Q: What surface of the target does this nanobody cover?

A: A largely hydrophobic, helical face of a CdiI immunity protein domain-containing protein from Acinetobacter. All structures and binding outcomes here are computed rather than measured.

Q: The target sequence is MNNDQVPTISEWGEIDKFDYDLQYAFDKYIDKSIDDMVEMLRSSLMERAFELQYMPDKVFNYYILGLKNILK

The starting binder is DVQLVESGGGLVQPGGSLRLSCAASGDISGVLGVGWYRQAPGKQRELVATILSDGGTNYADSVKGRFTISRDNAKNTVYLQMNSLRPEDTAVYYCNALVLVGGPGLPFYWGQGTLVTVSS

This is the structural model for those sequences.
């Protein structure tokens, strides 16, 4: 997975200020590559899965496919 | 769907050992990881140990060196070996599977729980 494909702000889209779960995921993951997040994801995947589920589809697919590839 | 069945709980004296089993069935092809959680009366459920699809493991600090998570792929079963048990390990133990399905969501599947009581 190439770090140049890190999801952009436009791919995150507009975040409703009352969508606290999406805002939390955005704040944590914005501008972070799968390589930046891999250690946290491996060590705490069961807790992080909720954050992944709230992401827009393109952002979700970036992290989940990167993680799946690292775990194979 | 994935079904998880825990077994192996019971009453044991401090310092003793138990091995818990989490047998998985159904469509398990997308399992990314399995975790053991525990919940003591009046407390929130806490993660105890995880094993990922690549075999990587992680443990809560309170159980490192005493508990070992492992997997038997032929039996689709994840184990938690619990050694040097203490009264504070008393809890209902749950296994949980994180499964990648087609599309965007990641569902969790939970077992029914198995009670471990550590008492003299």
């Amino acid at each position: 997975m190439n770090n140049d494909q890190v999801p952009t702000i436009s791919e995150w889209g507009e975040i409703d200020k009352f969508d606290y779960d999406l805002q939390y995921a955005f704040d944590k993951y914005i501008d972070k590559s799968i390589d930046d997040m891999v250690e946290m994801l491996r060590s705490s995947l069961m807790e992080r899965a909720f954050e992944l589920q709230y992401m827009p589809d393109k952002v979700f697919n970036y992290y989940i496919l990167g993680l799946k590839n690292i775990l194979k | 769907d994935v079904q998880l069945v825990e077994s192996g709980g019971g009453l044991v004296q401090p310092g003793g050992s138990l091995r818990l089993s989490c047998a998985a069935s159904g469509d398990i092809s997308g399992v990314l990881g399995v975790g053991w959680y525990r919940q003591a009366p009046g407390k929130q459920r806490e993660l105890v140990a995880t094993i990922l699809s690549d075999g990587g493991t992680n443990y809560a600090d309170s159980v490192k060196g005493r508990f070992t998570i492992s997997r038997d792929n032929a039996k689709n079963t994840v184990y938690l070996q619990m050694n040097s048990l203490r009264p504070e390990d008393t809890a209902v133990y749950y296994c949980n599977a994180l499964v990648l399905v087609g599309g965007p969501g990641l569902p969790f599947y939970w077992g029914q729980g198995t009670l471990v009581t550590v008492s003299s």

With each chain numbered sequentially, without antibody numbering, what touches what?

A: The binder's CDR2 meets target R42, L45 and L71, while CDR3 covers target L45, M46, A49, F50, F60, I64 and K68. Every substitution is in the binder, and each design is compared with the incumbent, the best so far.

Q: In CDR2, binder L52 rests against target R42, L45 and L71, while D54 forms a salt bridge with R42 and touches L71. Is L52→E/D54→S likely to make the binder stickier?

A: No, likely less sticky. No reliable pose emerges. Giving up both a hydrophobic contact and the existing salt bridge may be too much, even with a new acid nearby.

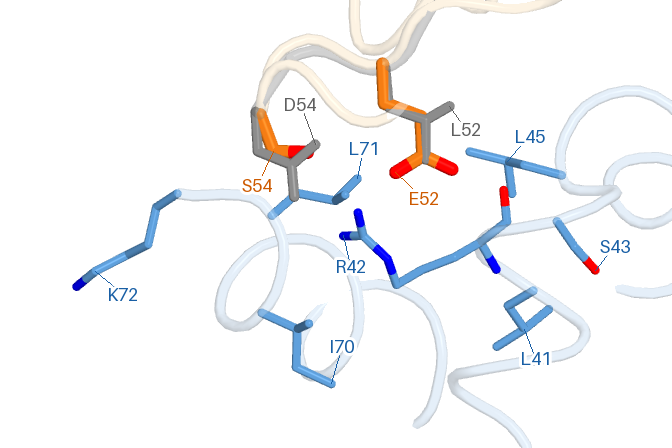
L52→E/D54→S overlaid on the earlier pose near target R42, L45 and L71, with old side chains gray, new ones orange and target residues blue. Each close-up shows one of several predicted models, with close polar atoms joined by dashes; the text goes by what most predictions agree on, which may be fewer bonds.

Q: Take the same pair, which meets target R42, L45 and L71. After L52→Y/D54→L, does the binder bind more or less avidly?

A: Less avidly, the prediction suggests, and its placement is uncertain. Neither side chain supplies a negative charge for R42, and tyrosine may crowd the site.

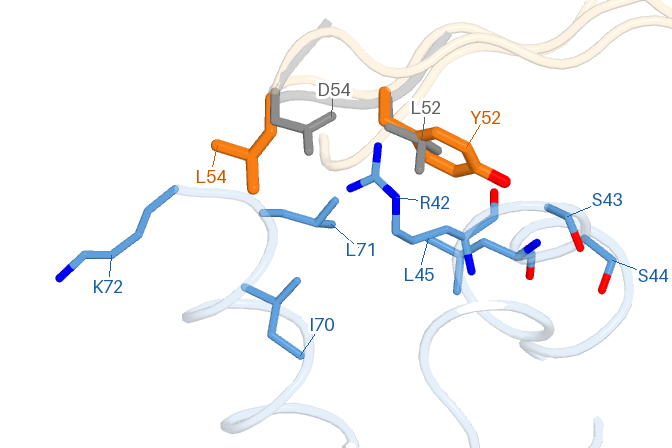
L52→Y/D54→L overlaid on the earlier pose near target R42, L45 and L71.

Q: In CDR3, P104 touches target F60, and L106 touches A49, F60 and I64. What is the expected binding outcome of P104→A/L106→M?

A: Probably unchanged binding. A104 has no lasting contact, but M106 keeps the leucine's partners, adds target L52 and Q53, and makes a backbone hydrogen bond to Q53. The gain and loss may cancel.

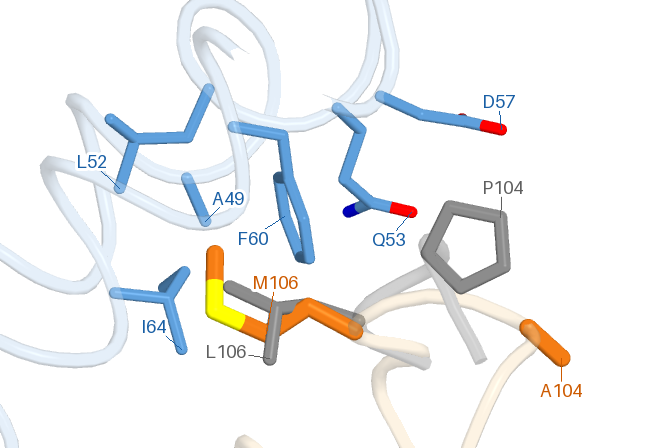
P104→A/L106→M with target A49, L52, Q53, F60 and I64.

Q: L106 lies against target A49, F60 and I64, and its CDR3 neighbor F108 against M46, A49 and F50. Tell me plainly whether L106→Y/F108→T helps or harms predicted binding.

A: It harms it, leaving no dependable pose. Threonine probably cannot cover the hydrophobic patch as phenylalanine does, though the tyrosine could also be responsible.

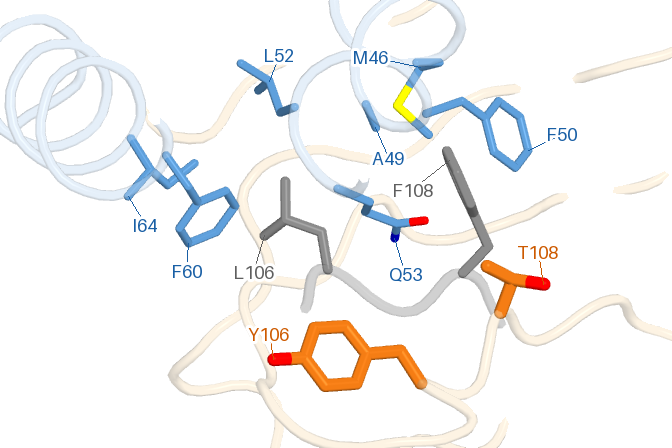
L106→Y/F108→T overlaid on the earlier pose near target M46, A49, F50 and F60.

Q: L100 in CDR3 contacts target I64 and K68, while L106 contacts A49, F60 and I64. What's the likely effect of L100→Y/L106→G?

A: Likely no real change in binding. G106 only grazes Q53 and F60, but Y100 keeps I64 and K68 and adds L65. Binder L32 also settles against target I64, and F108 against Q53, perhaps making up for the missing leucine.

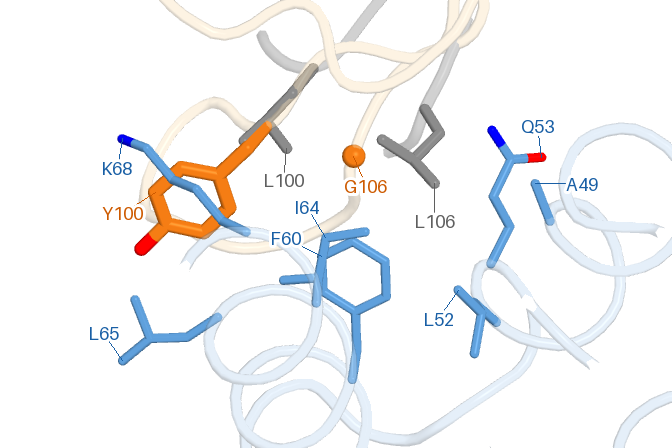
L100→Y/L106→G with target Q53, F60, I64, L65 and K68.

Q: G33 in CDR1 just brushes target M46. Up, down or flat: how does G33→S affect predicted binding?

A: Flat. The serine grazes target L45, and binder Y37 gains contact with M46. A small side chain seems to fit here, although this polar one brings no evident benefit.

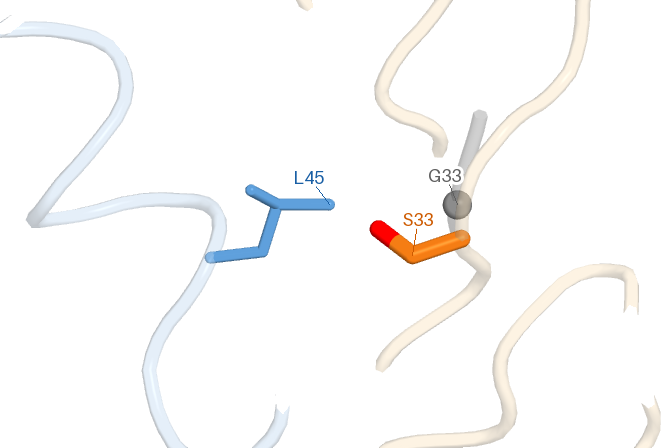
G33→S beside target L45.

Q: D54 pairs with target R42 and touches L71, while N96 in CDR3 hardly reaches M46. Is D54→I/N96→R likely to make the binder stickier?

A: No, likely less sticky, with no trustworthy pose. Isoleucine cannot form the salt bridge, and arginine may sit poorly near hydrophobic M46. Either could explain it.

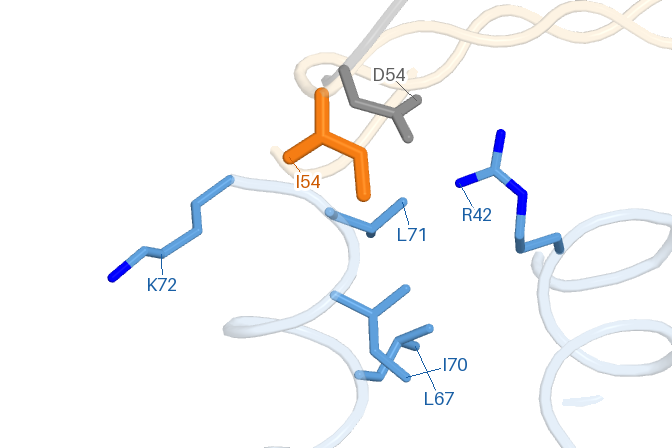
D54→I overlaid on the earlier pose near target R42 and L71.

Q: G33 skims target M46, and G56 in CDR2 has no consistent contact. After G33→F/G56→F, is binding more or less avid?

A: Less avid, the modelling suggests, and the pose is unresolved. Two large rings replacing glycines could obstruct the approach or strain the loops.

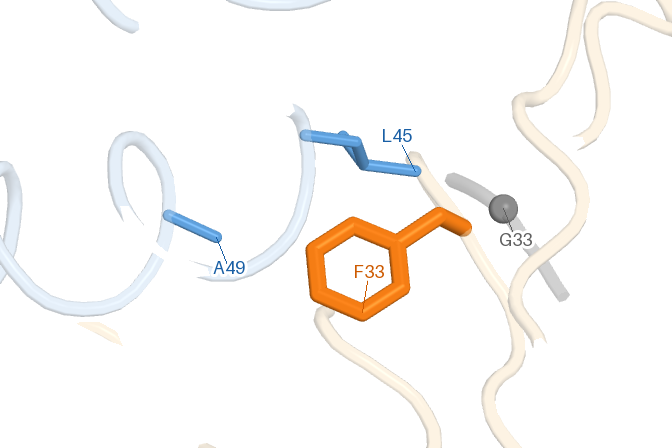
G33→F beside target L45 and A49.

Q: D54 has its salt bridge to target R42 and contact with L71, and L98 in CDR3 sits against L45, M46 and A49. What is the expected outcome of D54→K/L98→V?

A: Probably diminished binding, without a settled pose. Lysine would put a positive charge beside R42, and the shorter valine may leave the hydrophobic patch underfilled.

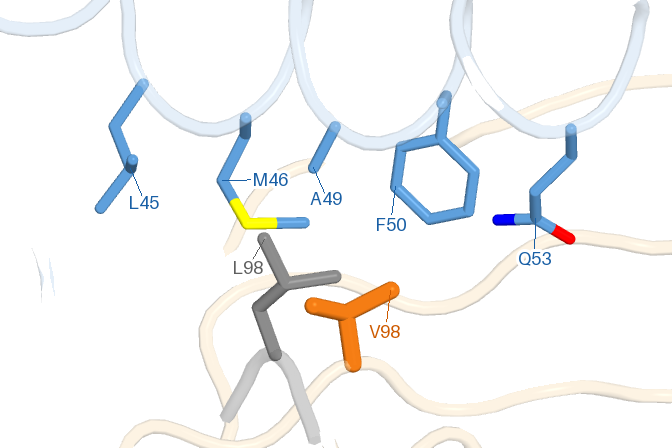
L98→V with target L45, M46 and A49.

Q: Binder L52 meets target R42, L45 and L71, and L106 meets A49, F60 and I64. Plainly, is L52→Y/L106→F predicted to help or harm binding?

A: To harm it, and no convincing pose appears. Aromatic rings may fit one or both sites poorly. Here the loss comes with D54 intact, so keeping that acid is not enough.

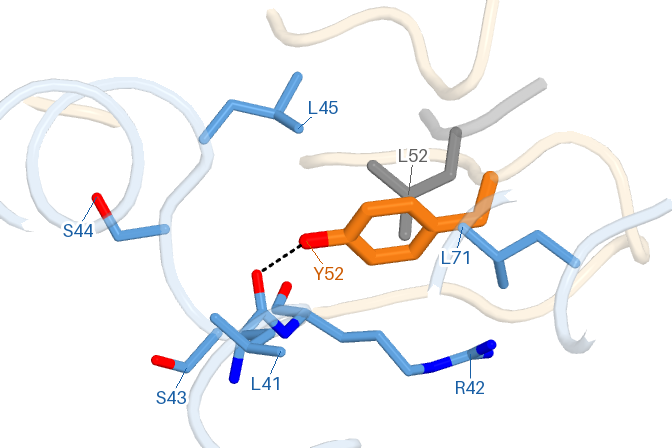
L52→Y with target R42, L45 and L71.

Q: L32 in CDR1 lightly touches target L45, I64 and L71, and P104 leans on F60. What's the likely effect of L32→P/P104→Y?

A: Likely a loss in binding. The pose is too uncertain for contacts to explain it, though adding a proline to one loop and removing one from another could reshape both.

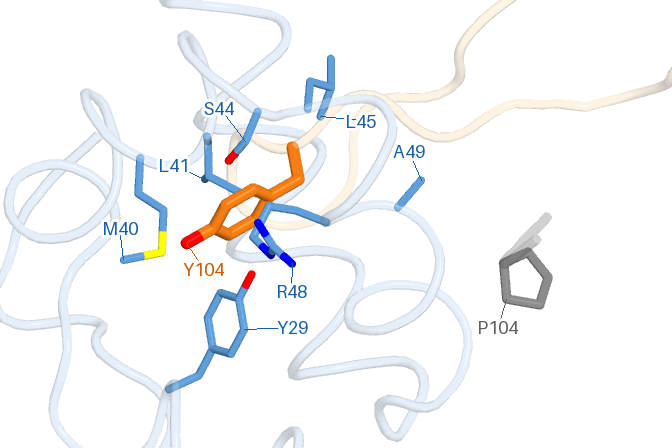
P104→Y overlaid on the earlier pose, with target residues including L45, R48 and A49.

Q: P104's only partner is target F60. Up, down or flat: how does P104→R affect predicted binding?

A: Up, by a large margin, and this design becomes the incumbent. R104 keeps the F60 contact, forms a salt bridge with target D57 and hydrogen-bonds to the backbone of Q53 and M55, although L106 loses I64. Arginine probably suits the site because its long stem can lie against the ring while its charged tip reaches the acid and backbone oxygens.

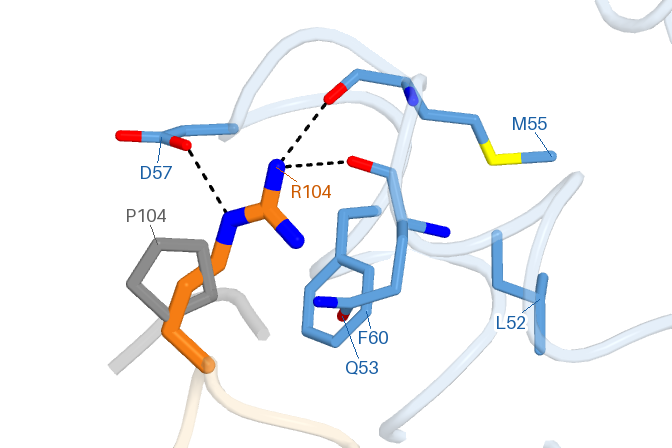
P104→R with target Q53, M55, D57 and F60.

Q: With R104 carried forward, L98 lies on target L45, M46 and A49, and G103 in CDR3 grazes F60 and N61. Is L98→K/G103→L likely to make the binder stickier?

A: No, likely far less sticky, with no credible pose. Burying lysine in a hydrophobic patch would be costly, and losing the glycine may distort the loop beside R104.

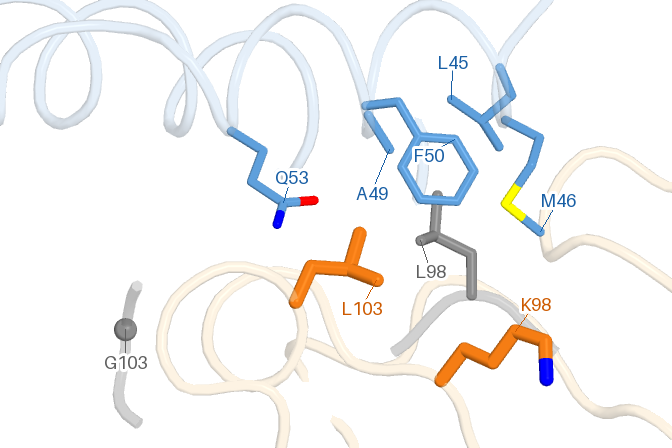
L98→K/G103→L, with target L45, M46, A49 and F50 drawn.

Q: G33 makes only faint contact with target M46, as does S53 in CDR2 with L71. After G33→A/S53→P, is binding more or less avid?

A: More avid, the prediction indicates, so both substitutions join the incumbent. A33 now rests on M46 and P53 on L71. Framework residue L47 also gains M46, while binder L52 loses L45 and L98 loses M46. Compact nonpolar groups plausibly fill small gaps, but their separate contributions are unknown.

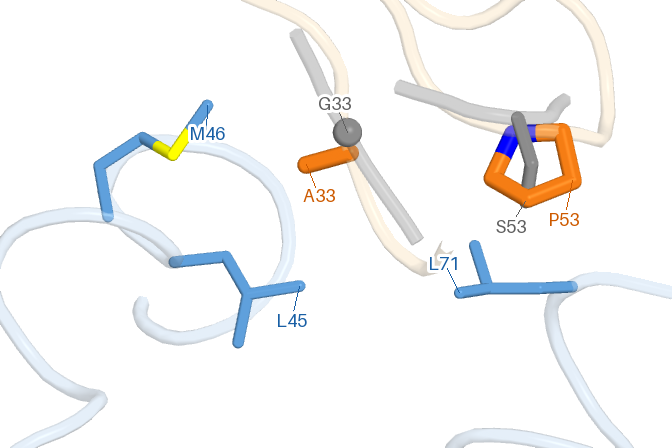
G33→A/S53→P with target L45, M46 and L71.

Q: In this incumbent's CDR2, G56 brushes target R42 and N58 touches S43. What is the expected outcome of G56→N/N58→D?

A: Probably greatly diminished binding. Both new residues touch R42, but D58 forms no salt bridge and no longer meets S43, and binder T50 loses M46. These shifts hardly explain so large a drop. The loop may need glycine's flexibility at 56.

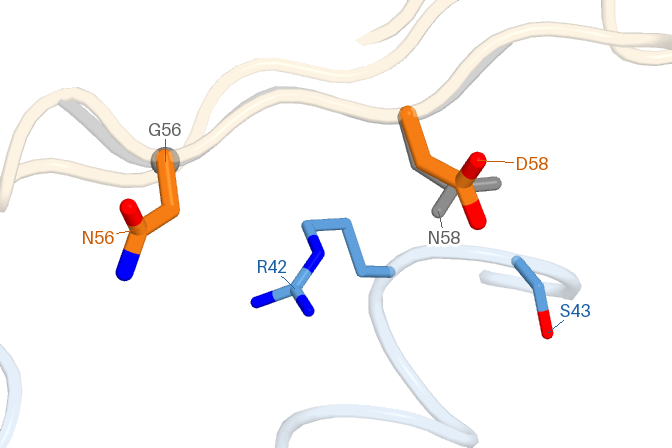
G56→N/N58→D near target R42 and S43, with the old binder overlaid on the new pose.

Q: Neither G105 nor P107 in CDR3 keeps any contact with the target. Tell me plainly whether G105→S/P107→K helps or harms predicted binding.

A: It helps, and both enter the incumbent. S105 only skims target Q53, and K107 has no stable partner, so contacts do not explain the gain. A change in loop shape is one possibility.

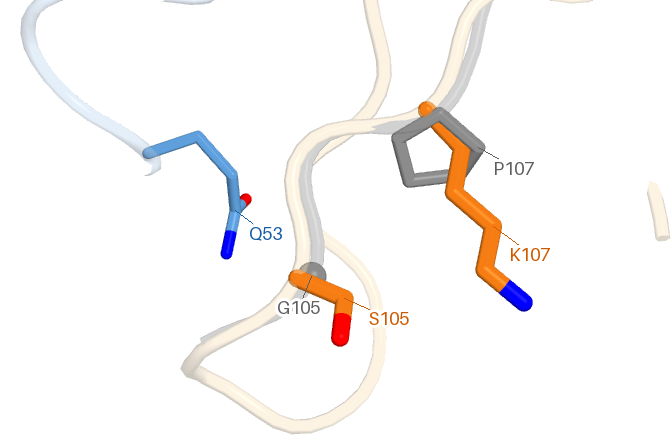
G105→S/P107→K near target Q53.

Q: Binder L52 now lies against target R42 and L71, and S105 grazes Q53. What's the likely effect of L52→Q/S105→Q?

A: Likely a large loss in binding. Q52 keeps both partners and adds a hydrogen bond to the R42 backbone, Q105 still only grazes Q53, and binder L47 loses M46. The new bond may not repay placing a polar group against L71, though Q105 could share the blame.

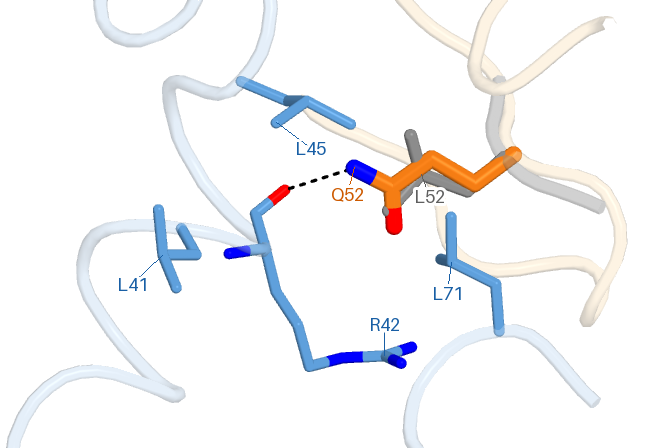
L52→Q with target R42, L45 and L71.

Q: Which design comes out best overall?

A: The one carrying G33→A/S53→P/P104→R/G105→S/P107→K. It is predicted to bind far better than the start, with a confidently modelled interface.

Its sequence is DVQLVESGGGLVQPGGSLRLSCAASGDISGVLAVGWYRQAPGKQRELVATILPDGGTNYADSVKGRFTISRDNAKNTVYLQMNSLRPEDTAVYYCNALVLVGGRSLKFYWGQGTLVTVSS

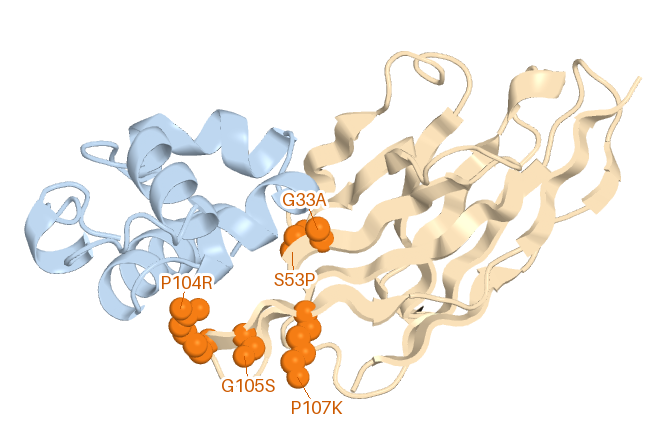
The final complex, with the target pale blue, the binder pale orange and side chains that differ from the start as orange spheres.

Q: What does this target want from a binder?

A: The predictions favor a hydrophobic center with a salt bridge on either side. In the final design, binder L98 and F108 cover target M46 and A49, with L98 also on L45, and A33, L47 and T50 gather around M46. Binder L100 and L106 meet target F60, while binder L52 and P53 meet target L71.

On one side, arginine at binder position 104 pairs with target D57 and bonds to the nearby backbone. It is the only substitution shown to improve predicted binding alone. On the other, binder D54 pairs with target R42, and N58 hydrogen-bonds to that residue's backbone.

The predictions favor keeping leucine at binder positions 52 and 98, aspartate at 54, glycine at 56, phenylalanine at 108 and a small residue at 33. Every design that replaces L52, D54, G56, L98 or F108 fares worse, although always with a second substitution that could contribute. Position 106 is more forgiving, accepting methionine or glycine in the pairs tried, but both designs with a ring there lose predicted binding. The features to avoid appear to be charge in the hydrophobic center, loss of the acid facing R42, and bulk where a small residue already fits.